# Designing an antibody Fv against SMU_72

The site on SMU_72, a UPF0237 protein from Streptococcus mutans serotype c, posed a problem of mixed chemistry. It centred on a helix rich in small residues, flanked by strands and a polar loop. A binder had to cover nonpolar surface while accommodating nearby charges and backbone groups.

Target sequence: MKAIITVVGKDRTGIVAGVSTKIAELGLNIDDITQTVLDEYFTMMAVVSSQESQDFAQLRKEFEAFGETLNVKINIQSSAIFDAMHNL

Starting Fv: VH: QVQLVQSGAEVKKPGASVKVSCKASGYTSTAYLINWVRQATGQGLEWMGWIILAARFAGYAQKFQGRVTMTRNTSISTAYMELSSLRSEDTAVYYCARPRTLYDFNAFAYWGQGTTVTVSS VL: QSVLTQPPSVSAAPGQKVTISCSGSSSNIGRNDVSWYQQLPGTAPKLLIYDNNKRPSGIPDRFSGSKSGTSATLGITGLQTGDEADYYCGTLGGRGGDYTVFGGGTKLTVL

Here is the predicted structure of the unmutated complex.
């Protein structure tokens, strides 16, 4: 399984450490991560993977709830959906 | 009982690299941050960065960006800190530290015994 | 130079009390919890206070912490000769939230 996590919100302390810890706590690997702060806003993308199949509905709930504790919006999407949306 | 056990003292020449290990035991989660903190003789504590064993990801202090590499071997619960292009001002005791809980990033409840690194010609 | 400011030294007699200040800014102490560490000579730091005012198991209640605005305070009552140590405050700082910052340390001498 491979997925993309996006994080957007107002910049604050602990976002990168917190999101990274949550990914690891859920048993996912971080394959790549990039982040930037633009003015007062924070953005981050992480490519994550697992050797096991995952319940994406449950993962979305987990990340949505966690994002609320950081005042950021966190989304997780299967990489297959991005491949299917690729322009031909 | 949570324990962090570090590798032994090192003596290095300027321009060399040093790699310090920190073996974690007494807990099962590999999601905890392992922080690295150094202290020169008679000086304060200086945070260097953190790594998550399970996630292959590290965050570095700006001062050390480009000279420090933090790695791990998850199968033996061991974190590593490598500092390159050593100078005499890198002479310090190097500590690894773990937070109290998964999300308490500035409350370091568990510390390694420290590794003395001496840089001299 | 330390981001968090502590007095370089404090002293008091056995049985007395002492306070150690830690001054920061709105970007660190002003929005993040403060921890305090005790470092006895030749040893690793030991967590003394977390979340501004909470004690880990095994820390006696004569150690206390507080935070107000951009400053934090460690209080020690009933001073003992074994309390002679360096004391550090620490918190999260910086944009993006990845930096731990420490105070410069305070040497406590028990006279």

All structures here were computed, and each effect on binding was judged from a structure prediction model's assessment of the interface, not measured. H: and L: mark the binder's heavy and light chains, target residues carry no prefix, and numbering is sequential along each chain. Each mutant was built on and compared with the baseline, the best design up to that point.

## H:A55I/L:D98T

H:A55 in CDR-H2 rested against I30, and L:D98 in CDR-L3 against V16. The double mutant was expected to be a weaker binder. It could not be placed reliably on the target, so no contacts explained the loss.

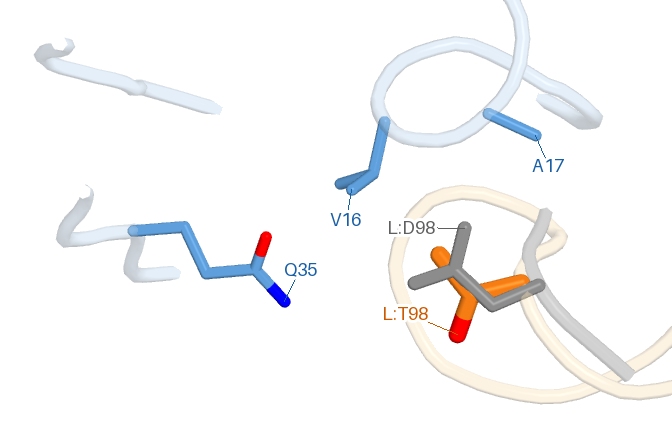
L:D98T beside V16, A17 and Q35, with the old side chain gray, the new one orange and target residues blue. Here and below, any dashes link polar atoms that lie close in one sampled model; the discussion ignores those that don't recur across predictions.

## H:A55I

The alanine next to I30 was enlarged on its own. Predicted binding stayed about level, and the mutation was not kept. Isoleucine reached A24 as well as I30, to no evident benefit. Its neutrality suggested that L:D98T had driven the preceding loss.

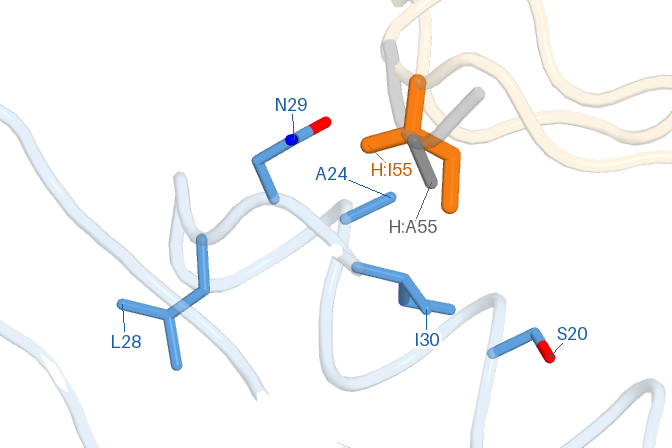
H:A55I among S20, A24, L28, N29 and I30.

## L:N32D

L:N32 in CDR-L1 touched T13 and hydrogen-bonded to it. The aspartate mutant was expected to be a stronger binder and became the baseline. Its contacts were unchanged. A negative charge near R12 may have helped, although no salt bridge appeared.

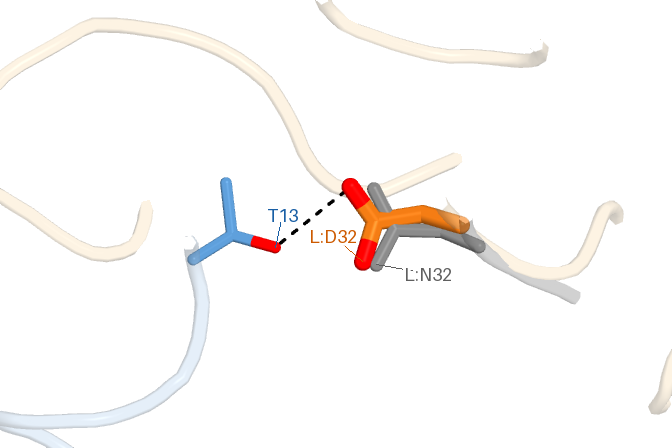
L:N32D next to T13.

## H:Y103Q/L:R31Y

H:Y103 in CDR-H3 lay across G18, T21, K22 and F66, hydrogen-bonding to E25 and the K22 backbone. L:R31 in CDR-L1 grazed D11 and T13. A much weaker binder was predicted, with no dependable pose. Losing the broad aromatic contact was a plausible cause, but the two mutations were not separated.

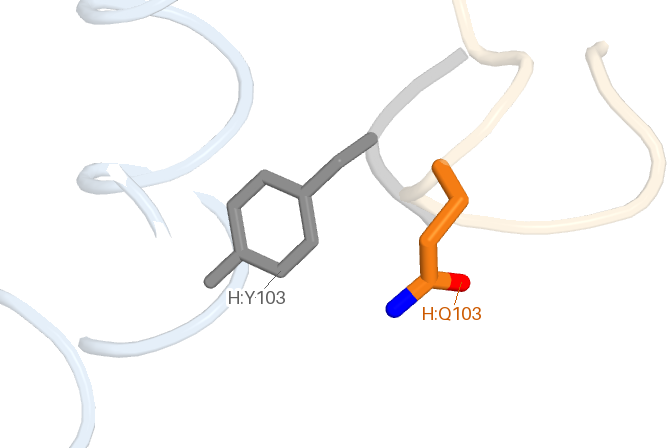
H:Y103Q, with the old binder overlaid on the new pose and no target residue close enough to draw.

## H:A31R

H:A31 in CDR-H1 sat against A24 and E25. With arginine there, the Fv was expected to bind more weakly, and its placement was uncertain. The long side chain may have crowded the helix, outweighing any attraction to E25.

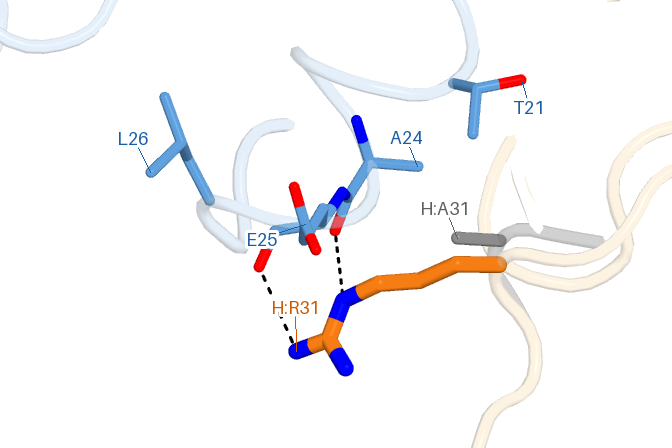
H:A31R beside T21, A24, E25 and L26.

## H:A55I/H:Y103S

H:A55 touched I30, while H:Y103 spanned the helix from G18 to E25 and reached F66. This mutant was expected to be a far weaker binder and gave no trustworthy pose. Since H:A55I alone had been neutral earlier, the likely cause was serine's inability to cover the surface that tyrosine had.

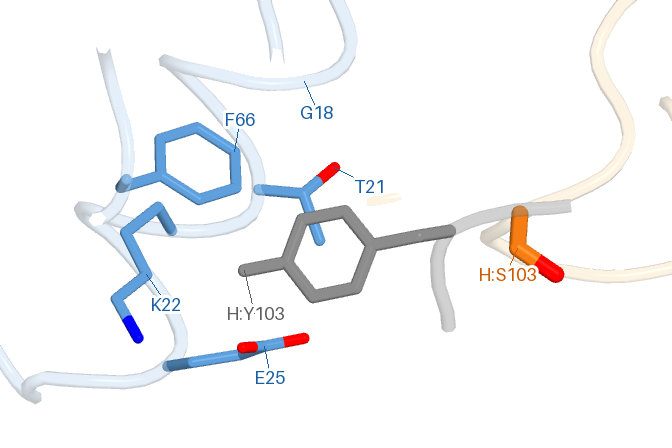
H:Y103S with G18, T21, K22, E25 and F66.

## H:A55Q

H:A55, still touching only I30, became glutamine. The result was a predicted stronger binder, adopted as the baseline. Glutamine contacted A24 and I30 and hydrogen-bonded to the backbones of L28 and I30. Its length and amide plausibly suited this junction of helix and strand.

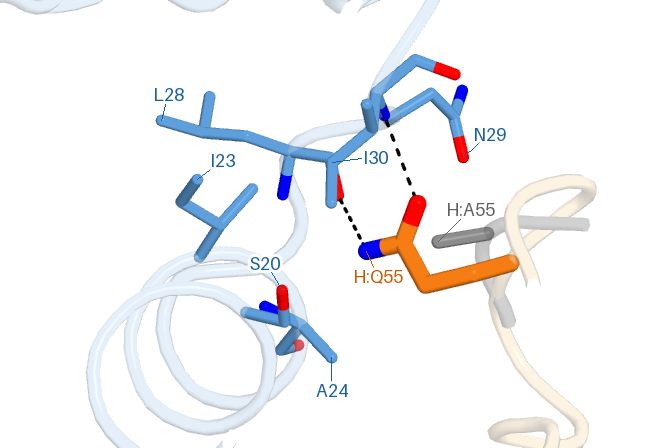
H:A55Q amid S20, I23, A24, L28, N29 and I30.

## L:R31H

L:R31 skimmed D11, R12 and T13. Histidine was expected to weaken binding. It only brushed T13, and gains elsewhere, including a salt bridge from L:R95 to D11, did not compensate. Arginine's reach or its charge near D11 may have mattered more than its light contacts implied.

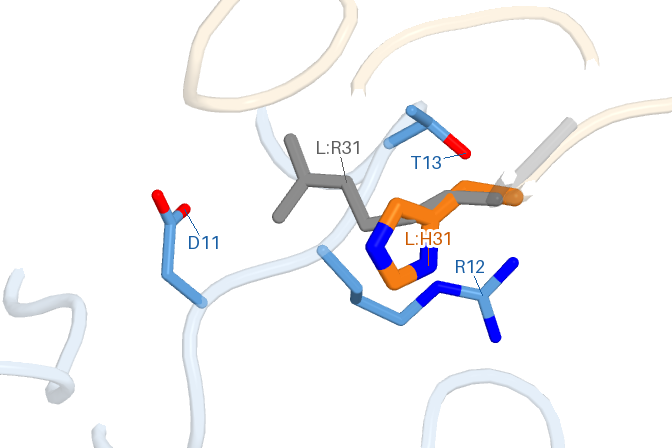
L:R31H near D11, R12 and T13.

## L:G97N/L:D98N

In this baseline, L:G97 shared a backbone hydrogen bond with G14, and L:D98 bonded to the backbone from G14 through A17. The mutant was expected to bind about equally well and was set aside. L:N97 made no consistent contact, and L:N98 only grazed T13. New interactions, including a salt bridge from L:D32 to R12, may have offset the lost bonds.

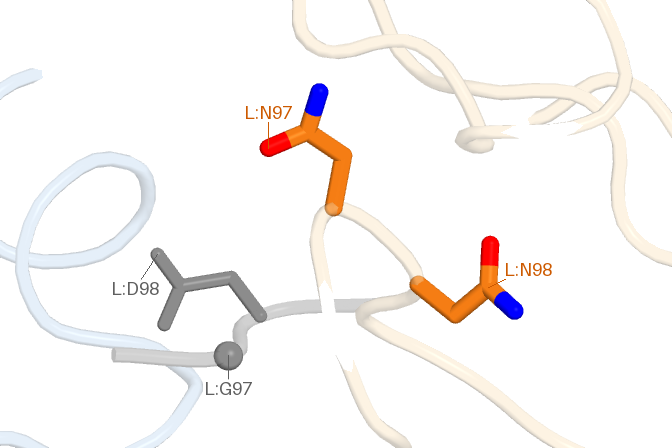
L:G97N/L:D98N, with the old binder overlaid on the new pose and no target residue near enough to show.

## L:D32N/L:G93A

L:D32 hydrogen-bonded to T13, which L:G93 in CDR-L3 lightly touched. The prediction hardly moved, so the baseline stood. L:N32 kept the bond, L:A93 had no stable contact, and L:G96 gained backbone bonds to G14 and I15. The advantage of aspartate therefore seemed to depend on context.

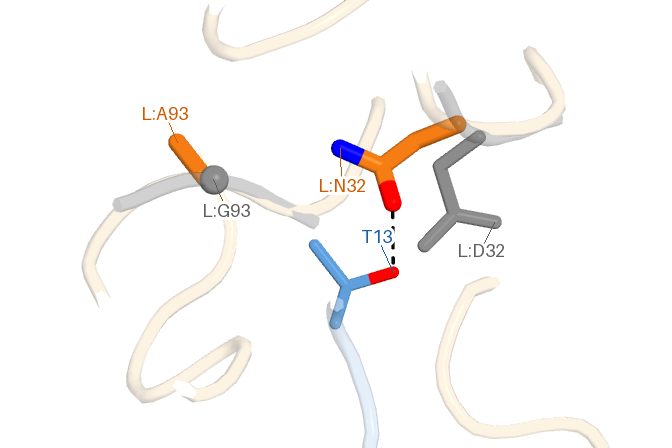
L:D32N/L:G93A around T13.

## H:A54S/H:F105E

H:A54 in CDR-H2 brushed A24 and N29, and H:F105 in CDR-H3 covered A17, G18 and T21. A comparable binder was predicted, and neither mutation was kept. Serine made the same light contacts, while glutamate touched A17 and hydrogen-bonded to the G18 backbone, perhaps compensating for the lost ring.

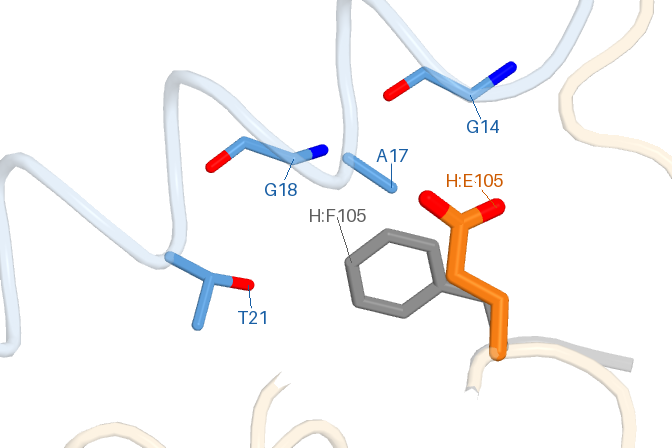
H:F105E beside G14, A17, G18 and T21.

## H:Q55V/H:L102H

H:Q55 contacted A24 and I30 and bonded to the L28 and I30 backbones. H:L102 in CDR-H3 leaned on T21 and E25. Binding was expected to be much weaker, and no reliable pose emerged. Valine could not form glutamine's side-chain bonds, and histidine may have fitted the leucine's space poorly, but neither was tested alone.

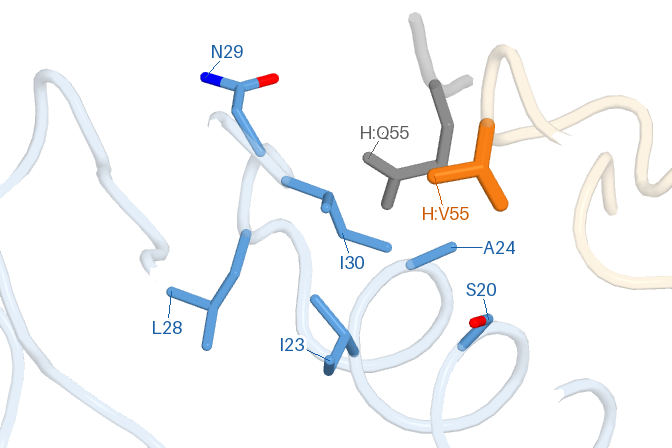
H:Q55V with S20, I23, A24, L28, N29 and I30.

## L:R31T/L:G94T

L:R31 lightly touched D11, R12 and T13, and L:G94 in CDR-L3 grazed T13. The two threonines were expected to make a weaker binder. L:T31 had no lasting contact, while the L:T94 backbone bonded to T13. Both H:Y103 and H:F105 lost helix contacts, suggesting that the light-chain changes had unsettled CDR-H3's fit.

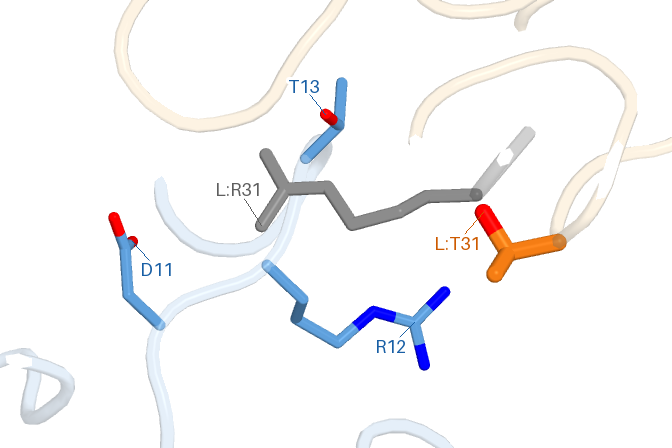
L:R31T near D11, R12 and T13.

## H:Q55H

Histidine replaced the glutamine that touched A24 and bonded to the L28 and I30 backbones. Expected binding was similar, and glutamine stayed. The ring contacted I23, A24, N29 and I30 and bonded to the S20 and A24 backbones, apparently an even trade.

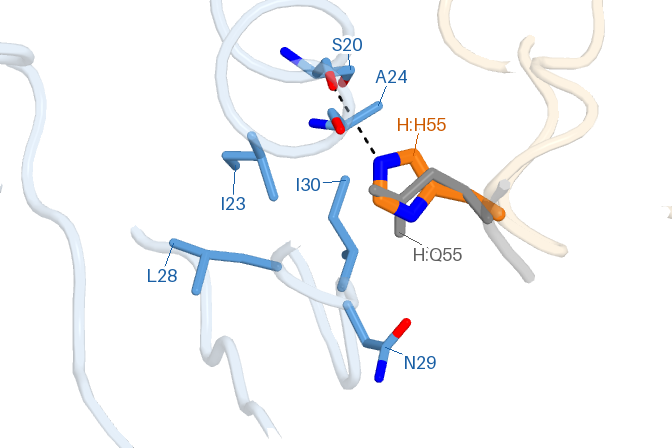
H:Q55H among S20, I23, A24, L28, N29 and I30.

## H:Q55I

The same glutamine, engaged with A24, L28 and I30, became isoleucine. This mutant was expected to be neither stronger nor weaker and was not retained. Isoleucine touched A24 and I30 without hydrogen bonds, while H:F57 gained contacts with V16 and S20. Isoleucine had now matched both alanine and glutamine on different baselines, so the amide's bonds did not appear essential.

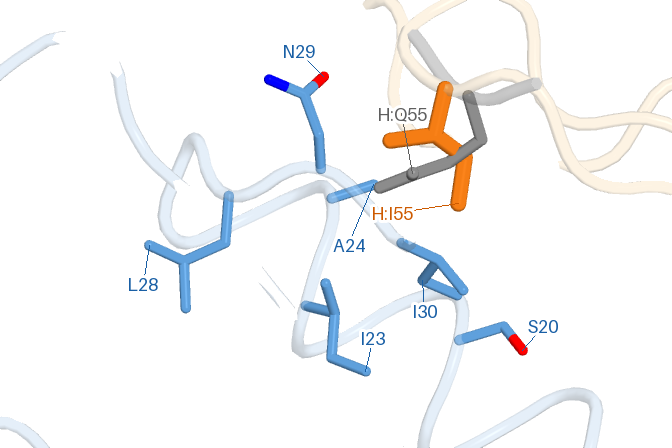
H:Q55I beside S20, I23, A24, L28, N29 and I30.

## H:L33H/H:T101G

H:L33 in CDR-H1 just reached A17 and T21, and H:T101 in CDR-H3 had no consistent target contact. The pair was expected to give a stronger binder and was carried forward. Histidine settled against A17 and hydrogen-bonded to T21, while glycine made no stable contact. A polar partner for the T21 hydroxyl was a plausible benefit, though glycine could also have helped by relaxing the loop.

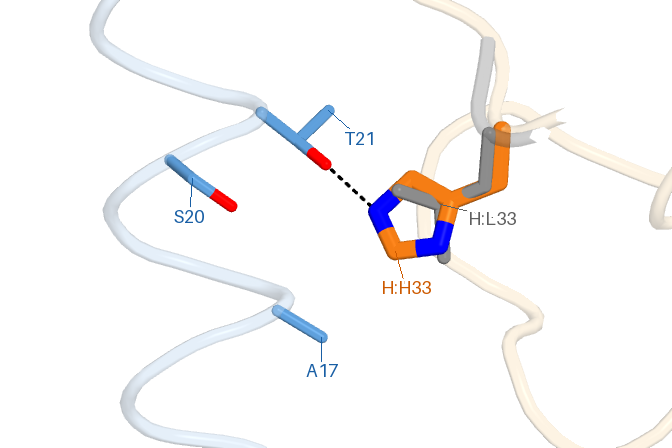
H:L33H with A17, S20 and T21.

## H:Y32M/L:Y99E

Neither H:Y32 in CDR-H1 nor L:Y99 in CDR-L3 consistently touched the target. Predicted binding was essentially unchanged, as was the baseline. The replacements also lacked stable contacts, and gains and losses elsewhere seemed to cancel.

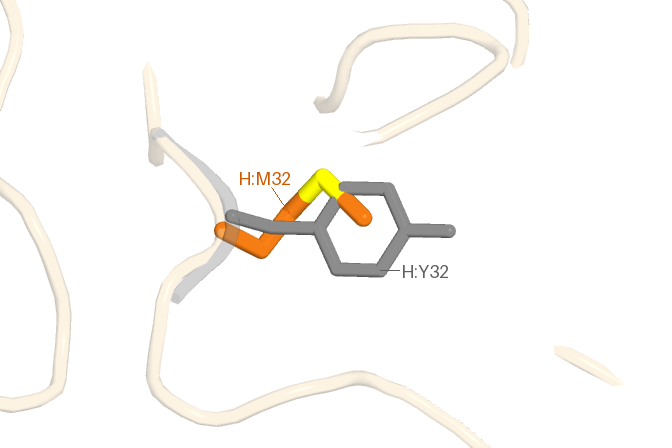
H:Y32M, with no target residue close enough to draw.

## L:Y99E

L:Y99, which had no regular target partner, was mutated alone. An equivalent binder was expected, and tyrosine was retained. Glutamate found no partner either, suggesting that this position contributed little directly.

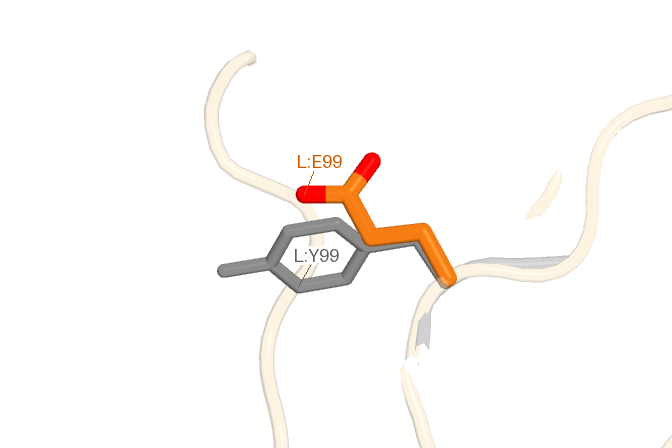
L:Y99E, with no target residue near enough to show.

## The resulting design: H:L33H/H:A55Q/H:T101G/L:N32D

The best design was expected to be a much stronger binder than the starting Fv, although its interface was predicted with only moderate confidence.

Final Fv: VH: QVQLVQSGAEVKKPGASVKVSCKASGYTSTAYHINWVRQATGQGLEWMGWIILAQRFAGYAQKFQGRVTMTRNTSISTAYMELSSLRSEDTAVYYCARPRGLYDFNAFAYWGQGTTVTVSS VL: QSVLTQPPSVSAAPGQKVTISCSGSSSNIGRDDVSWYQQLPGTAPKLLIYDNNKRPSGIPDRFSGSKSGTSATLGITGLQTGDEADYYCGTLGGRGGDYTVFGGGTKLTVL

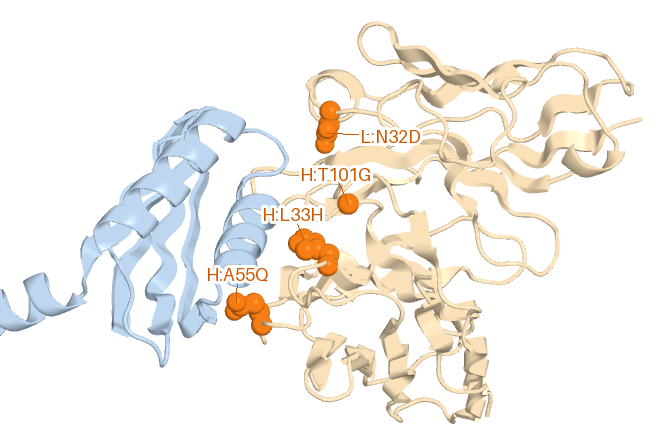
The whole final complex, with the target pale blue, the binder pale orange and side chains that differ from the start as orange spheres.

## What the target wanted

Along the helix, the predictions favored a large aromatic at H:Y103, reaching F66 and bonding to E25, with H:L102 beside it and a small residue at H:A31. They also favored H:H33 as a partner for T21, tested only together with H:G101. Toward the strand, H:F57 supplied nonpolar packing, and H:Q55 reached A24 and I30, where histidine or isoleucine served comparably.

At the polar loop, the predictions favored the long, basic L:R31 and, less firmly, the acidic L:D32. L:D98 bonded to backbone at the start of the helix, though it was replaceable within L:G97N/L:D98N.

The predictions argued against shrinking H:Y103, replacing L:R31, introducing H:A31R or H:Q55V/H:L102H, and probably L:D98T. Extra contacts alone were an unreliable guide to stronger predicted binding.